# Changing a minibinder against elongation factor P 1

The target is bacterial elongation factor P 1.

Target sequence: MLTTSDFKRGLVIKLDNSPCLILDVHFQSPSARGASTMVKTRYRNLLTGQVLDKTFRSGDKVEEADFERHKGQYLYADGDRGVFMDMETYEQFEMDAESFQVIQPYLLDGTEVVLGLFQERLVSVDPPQVVELTITDTPPVIKNATATAQTKEATLETGLTLQVPPYLEVGEKIKVDTRDCRFISRA

Starting binder sequence: SRELRRRIRKLEDAFEEILEDYREKLERKARASGESGEEAERQYEEFKRRMDRIRRERIQKMREEAQ

A model of the two together, with the target as the first chain:
């Protein structure tokens, strides 16, 4: 049994029998004497994919979800669904099309992932925070670009598109932040 | 180490199932698209080499841990 004092990004709690991943927590002091501190929580319901907000009172008790994180590996796509291997048990898990679509642009065959298991069912797959992908299409190098922070669109080997510095060329491998689809550096 | 051999057998069975499932996926794709069996065979062989590498590395690690 947990309380709101345990809340942090990455904690998985059980709300209405669903595993809920805490995305953000803000503790707000009361404006009125005698009022409780409010705990404004943003979370994702891992069964529905919905991001919701809930305000708890400080000290409220919640259950921790029966949730395990296992190392996994991306095996292949079967149609619009992803197939992953649990590297601890070697069981295979299939990720539904809607959830898979979101992470598929970051995956190469064999990419290591973290599998989220709730009651032995796959409910989440997290790609690495940083992945290395090769540019397959982008406009030619922009000469004499002003000293401004201009960017251009690039398409990567997985079909992912993002803004990159204008000096990059097709064939270059780059590091990408998977949390916000952001160019980090050359690999 | 009868327990080690049992664990290795279980792991080998899991990788056989992975390969069988992938072959079935390739066969479904080939029937739906009319794609040649040659391409499917190349895809299967590449996948099998990757799975065999992972399996061998894991078995070696299991043996070392049993030492």
């Amino acid at each position: 049994m947990l309380t709101t004092s345990d809340f942090k990004r990455g904690l998985v709690i059980k709300l209405d029998n669903s595993p809920c991943l805490i995305l953000d927590v803000h503790f707000q002091s009361p404006s009125a004497r005698g009022a409780s501190t409010m705990v404004k929580t943003r979370y994702r319901n891992l069964l529905t994919g919905q991001v919701l907000d809930k305000t708890f009172r400080s000290g409220d008790k919640v259950e921790e979800a029966d949730f395990e994180r296992h190392k996994g590996q991306y095996l292949y796509a079967d149609g619009d669904r992803g197939v992953f291997m649990d590297m601890e048990t070697y069981e295979q898990f299939e990720m539904d099309a809607e959830s898979f679509q979101v992470i598929q642009p970051y995956l190469l065959d064999g990419t290591e992932v973290v599998l989220g298991l709730f009651q032995e069912r796959l409910v989440s797959v997290d790609p690495p925070q940083v992945v290395e992908l090769t540019i397959t299409d982008t406009p030619p190098v922009i000469k004499n670009a002003t000293a401004t922070a201009q960017t251009k669109e690039a398409t990567l080997e997985t079909g992912l598109t993002l803004q990159v510095p204008p000096y990059l060329e097709v064939g270059e491998k780059i590091k990408v932040d998977t949390r916000d689809c952001r160019f980090i550096s050359r690999a | 180490s009868r327990e080690l051999r049992r664990r290795i057998r279980k792991l080998e069975d899991a990788f056989e199932e992975i390969l069988e499932d992938y072959r079935e996926k390739l066969e479904r794709k080939a029937r739906a698209s009319g794609e040649s069996g040659e391409e499917a065979e190349r895809q299967y062989e590449e996948f099998k080499r990757r799975m065999d590498r992972i399996r061998r590395e894991r078995i070696q690690k299991m043996r070392e841990e049993a030492q």

All structures and binding effects here are predicted, not measured, and may be mistaken.

## Trial 1: L11R, I18L, D21N

Do L11R, I18L and D21N make the starting binder stick better to the target?

Prediction: No, they make binding far worse. In the binder's first helix, Leu11 originally rests against target Tyr90, Ile18 meets Met85 and Gln92, and Asp21 hydrogen-bonds to Gln92. The variant cannot be placed reliably, so the cause is unclear. The starting binder remains the working design.

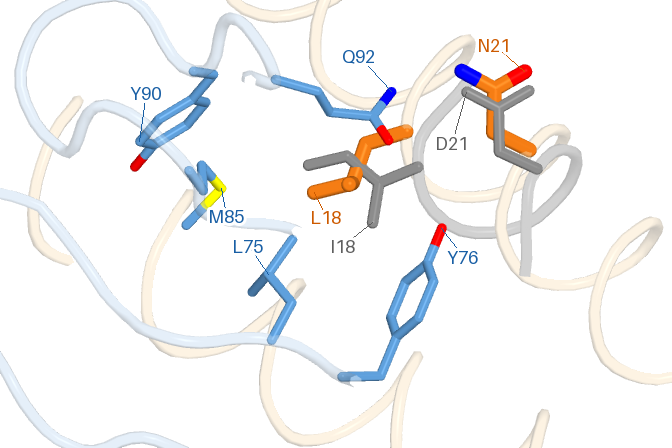
I18L and D21N near target Met85, Tyr90 and Gln92, with old side chains gray, new ones orange and target residues blue. Only one of the repeated predictions is pictured each time, with dashes for its possible hydrogen bonds; only those that persist from model to model count as bonds in the text.

## Trial 2: L11I, R50M, I54V

Is the L11I, R50M, I54V variant worse at binding than the working design?

Prediction: No, they are comparable. Binder Ile11 keeps the contact with target Tyr90. In the second helix, Met50 gives up arginine's hydrogen bonds to target Gln73 and the Leu75 backbone but lies against Asp109 and Gly110, while Val54 meets Gln73. New polar contacts from binder Lys25 may compensate. The changes are not kept.

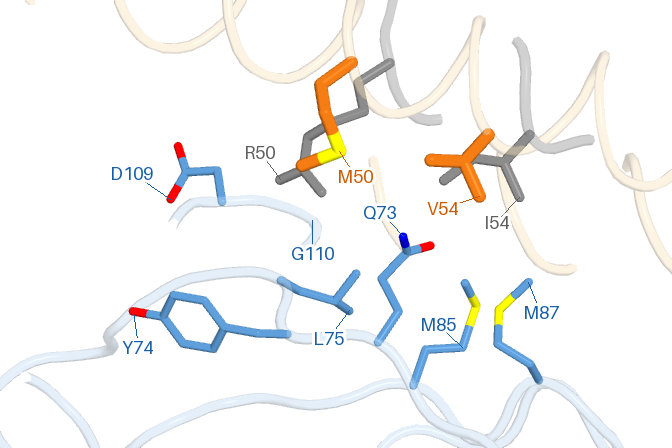
R50M and I54V near target Gln73, Leu75, Asp109 and Gly110.

## Trial 3: F47Y

Would F47Y leave the binder binding any differently?

Prediction: Yes, more weakly. Like phenylalanine, binder Tyr47 covers target Leu75 and Tyr76, and it adds an Asp109 contact and a hydrogen bond to the Leu75 backbone. Binder Arg50 loses its own bond to that backbone, and Arg28 its salt bridge to target Asp78. The new hydroxyl may displace an interaction rather than add one.

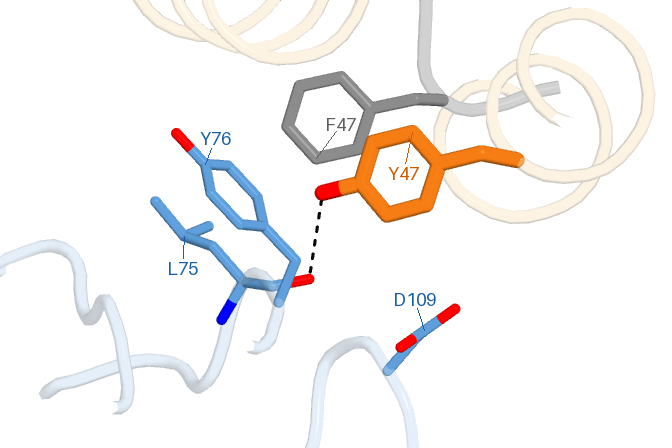
F47Y beside target Leu75, Tyr76 and Asp109.

## Trial 4: A14Y, R28W, M51R

Should I expect A14Y, R28W and M51R to boost binding?

Prediction: No, expect a steep decline. No dependable pose emerges. Binder Ala14 originally grazes target Tyr90, Arg28 pairs with Asp78, and Met51 touches Leu75. Crowding, a lost charge pair or a charge beside leucine could each contribute.

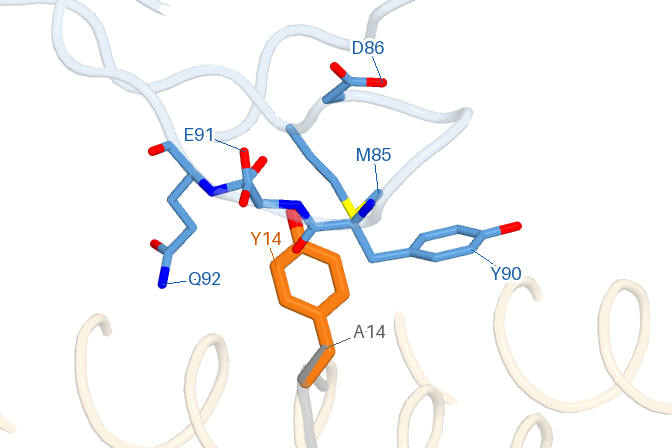
A14Y near target Tyr90, Glu91 and Gln92, with the variant laid onto the earlier pose.

## Trial 5: I18M, K25F, R28Q

Do I18M, K25F and R28Q help the binder hold the target?

Prediction: No, binding gets much worse. Binder Met18 keeps isoleucine's contacts and adds target Leu75. However, Phe25 lacks lysine's hydrogen bond to the target Ala77 backbone, Gln28 makes no lasting contact, and binder Arg58 leaves target Tyr90. Removing both positive charges beside target Asp78 is a plausible cost.

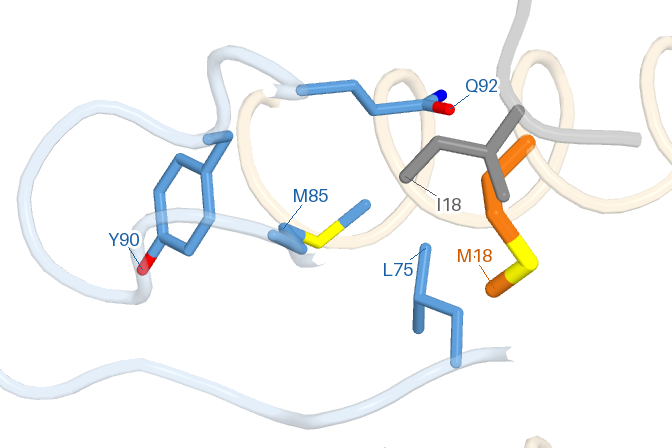
I18M among target Leu75, Met85, Tyr90 and Gln92.

## Trial 6: F47P, R50V, R58I

Does the F47P, R50V, R58I variant bind less well than the working design?

Prediction: No, about equally well. Binder Pro47 loses target Leu75 and Tyr76, Val50 retains only Asp109, and Ile58 trades Tyr90 for Gln73 and Met87. The binder shifts, bringing its Leu11 onto target Met85 and its Phe15 onto Leu75, which may offset the losses. The working design stays.

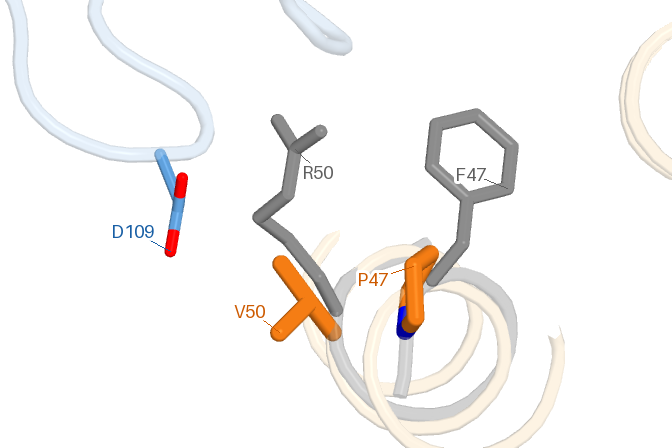
R50V and F47P with target Asp109, the old binder laid onto the new pose.

## Trial 7: L11F, E17W, R50H

Would L11F, E17W and R50H alter binding?

Prediction: Yes, it becomes far weaker. Binder Phe11 reaches target Met85 and Met87 as well as Tyr90, His50 hydrogen-bonds to Asp109 instead of Gln73 and Leu75, and Trp17 finds no stable partner. The pose moves, and binder Lys25 and Arg28 lose contacts at target Tyr76 and Asp78, perhaps outweighing the gains.

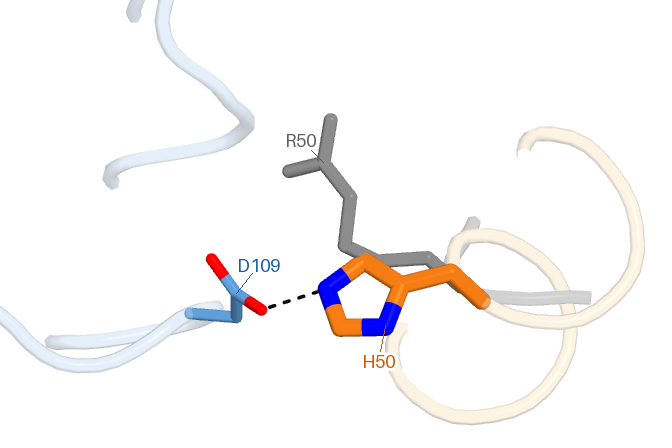
R50H beside target Asp109, the old binder laid onto the new pose.

## Trial 8: F47W

Is F47W likely to boost binding?

Prediction: No, expect little difference. Binder Trp47 meets target Tyr76 and Asp109 and hydrogen-bonds to the Leu75 backbone. As with tyrosine, binder Arg50 loses that bond and Arg28 its salt bridge, so those losses alone cannot explain Trial 3. Here the pose shifts and binder Lys25 takes over the pairing with target Asp78, possibly compensating. Phe47 is retained.

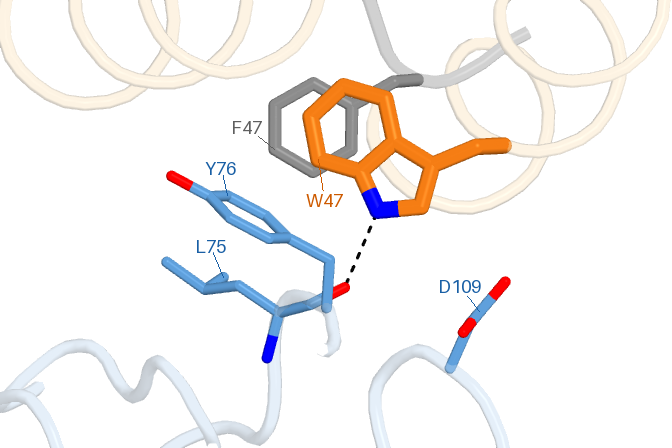
F47W beside target Leu75, Tyr76 and Asp109.

## Trial 9: I18F, R28N, F47V

Do I18F, R28N and F47V make the binder stick better?

Prediction: No, far worse. The changes add bulk beside target Met85, remove a charge facing Asp78 and shrink the side chain over Leu75 and Tyr76. With no trustworthy pose, their effects cannot be separated.

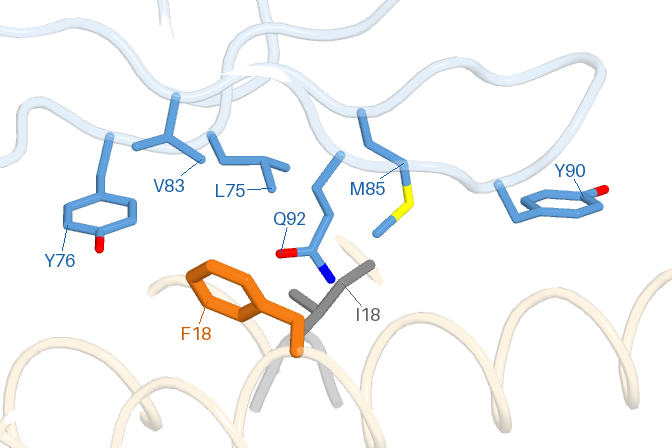
I18F near target Leu75, Met85, Tyr90 and Gln92.

## Trial 10: F15P

Is the F15P variant a poorer binder than the working design?

Prediction: Yes, much poorer. Binder Phe15 spans target Met85 and Tyr90, whereas proline reaches only Tyr90, and binder Arg58 also loses that tyrosine. Proline probably both removes a useful hydrophobic surface and strains the first helix, since it lacks a backbone NH.

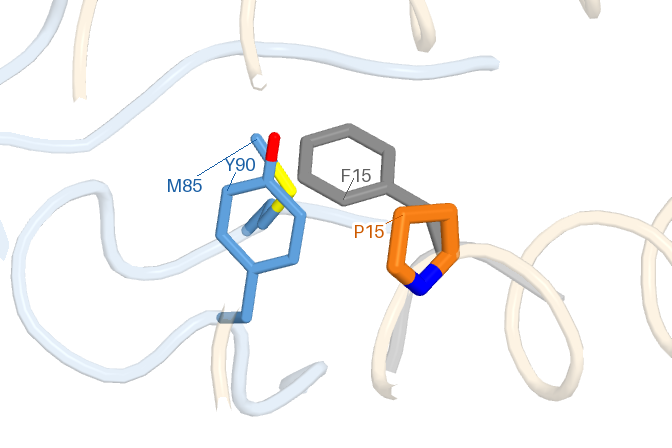
F15P beside target Met85 and Tyr90.

## Trial 11: E17M, I54T, R58Y

Would E17M, I54T and R58Y make any difference to binding?

Prediction: Yes, they weaken it. Binder Met17 and Thr54 only skim the target, like their predecessors. Tyr58 leaves target Tyr90 for Gln73, Met87 and a hydrogen bond to Glu112. The pose shifts, but a similar move is tolerated in Trial 6, so the contacts offer no clear explanation.

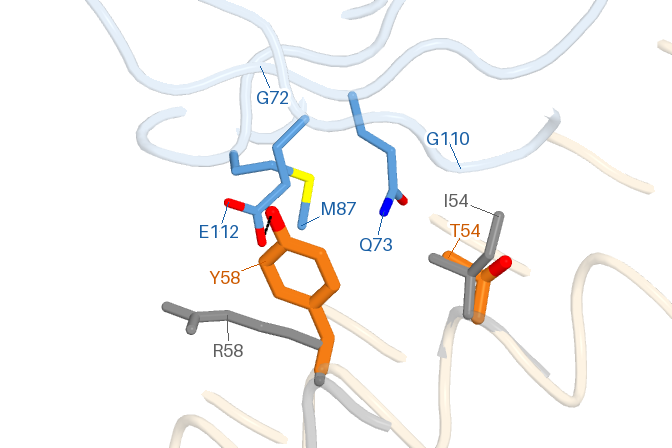
R58Y and I54T near target Gln73, Met87, Gly110 and Glu112, the old binder laid onto the new pose.

## Trial 12: L11V

Should I expect a boost from L11V?

Prediction: Yes, a boost is likely. Binder Val11 touches target Tyr90 as leucine does, while binder Arg58 loses its hydrogen bond to that residue. The contacts do not account for the gain, though a shorter side chain may sit more comfortably against the ring. L11V joins the working design.

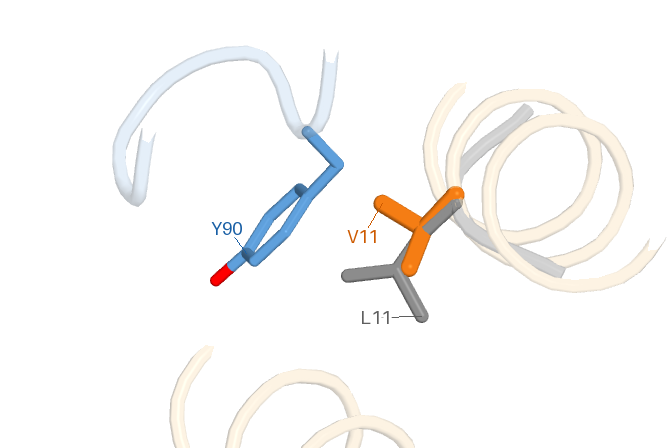
L11V beside target Tyr90.

## Trial 13: V11P, E17K, K25I

Do V11P, E17K and K25I tighten the binder's hold?

Prediction: No, they make binding worse. Binder Pro11 loses target Tyr90, and nearby Phe15 loses Met85. Lys17 stays marginal, while Ile25 still meets target Tyr76 and Asp78 but loses the hydrogen bond to the Ala77 backbone. A disturbed first helix may be part of the cost.

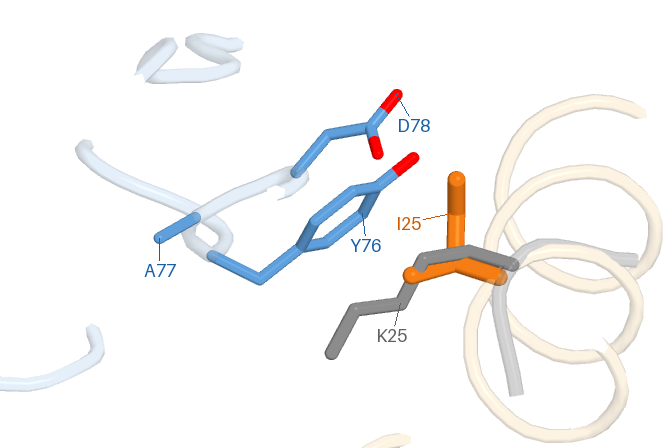
K25I beside target Tyr76, Ala77 and Asp78.

## Trial 14: R58F

Is the R58F variant worse at binding than the working design?

Prediction: No, the two are similar. Binder Phe58 keeps target Tyr90 and adds Met87. As the pose shifts, binder Phe15 and Ile18 gain target Leu75 but lose Tyr90 and Met85 respectively, apparently an even exchange. Arg58 stays.

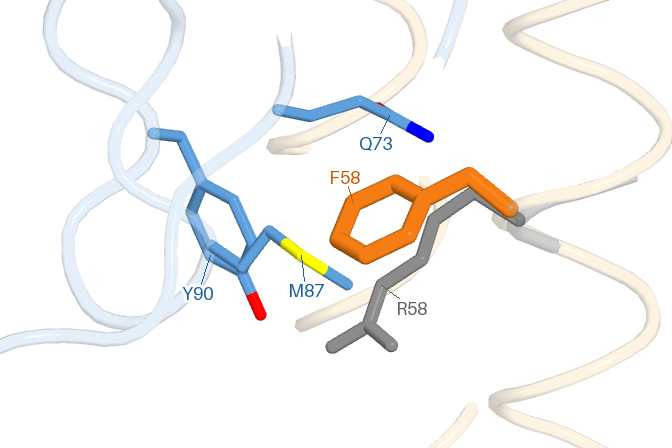
R58F near target Gln73, Met87 and Tyr90, the old binder laid onto the new pose.

## Trial 15: A14N, D21S, R55K

Would A14N, D21S and R55K leave the binder binding differently?

Prediction: Yes, more strongly. Binder Asn14 keeps alanine's contact with target Tyr90, adds Glu91 and hydrogen-bonds to the Thr89 backbone. Ser21 preserves the bond to target Gln92, which gains another from the backbone of binder Glu17. Position 55 has no steady contact before or after. The extra polar contacts may explain the gain, but no change is tested alone. All three enter the working design.

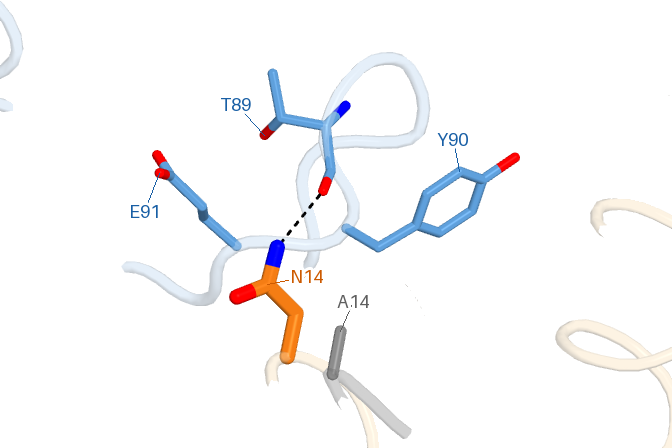
A14N beside target Thr89, Tyr90 and Glu91.

## Trial 16: I54Q

Should I expect I54Q to strengthen binding?

Prediction: No, expect essentially the same binding. Binder Gln54 swaps isoleucine's contact with target Met85 for a hydrogen bond to Gln73, while binder Arg50 loses its bond to Gln73. One partner seems simply to replace another, and Ile54 stays.

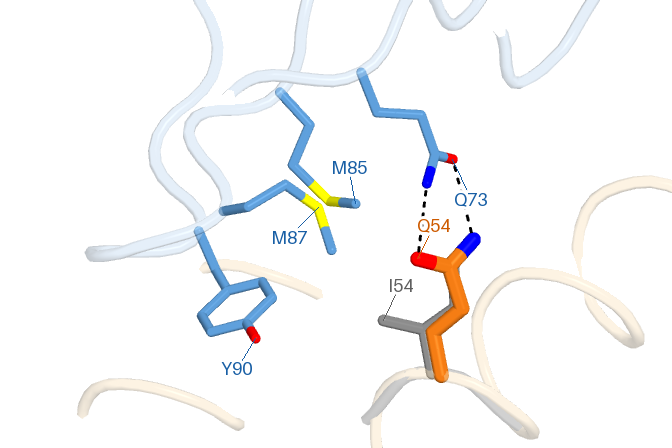
I54Q near target Gln73, Met85, Met87 and Tyr90.

## What this target wants from a binder

The best design carries L11V, A14N, D21S and R55K. It has a confidently modelled interface and is predicted to bind far better than the start.

Final binder sequence: SRELRRRIRKVEDNFEEILESYREKLERKARASGESGEEAERQYEEFKRRMDRIKRERIQKMREEAQ

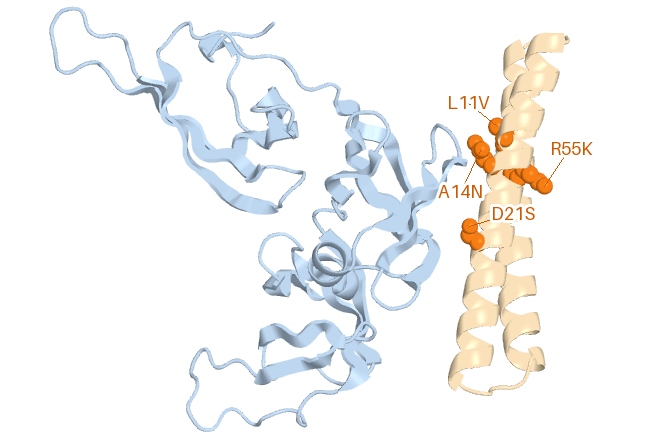
The final complex, with the target pale blue, the binder pale orange and side chains that differ from the start as orange spheres.

The predictions favor hydrophobic side chains over the target's strands. Around target Met85 and Tyr90, that means compact valine at binder position 11, phenylalanine at 15 and isoleucine at 18. Binder Tyr22, Phe47 and Met51 cover target Leu75 and Tyr76.

Around that core, they favor small polar partners, with binder Asn14 at the target Thr89 backbone and Ser21 at Gln92, though these are supported only as a group with Lys55. Binder Lys25 and Arg28 suit acidic target Asp78: every variant replacing either is predicted to bind worse, although each carries other changes too.

Binder positions 50, 54 and 58 appear more tolerant. The predictions argue against proline at 15 and tyrosine at 47, and less directly against proline or bulky residues at 11. A new hydrogen bond is no guarantee of improvement, especially when it replaces an existing one.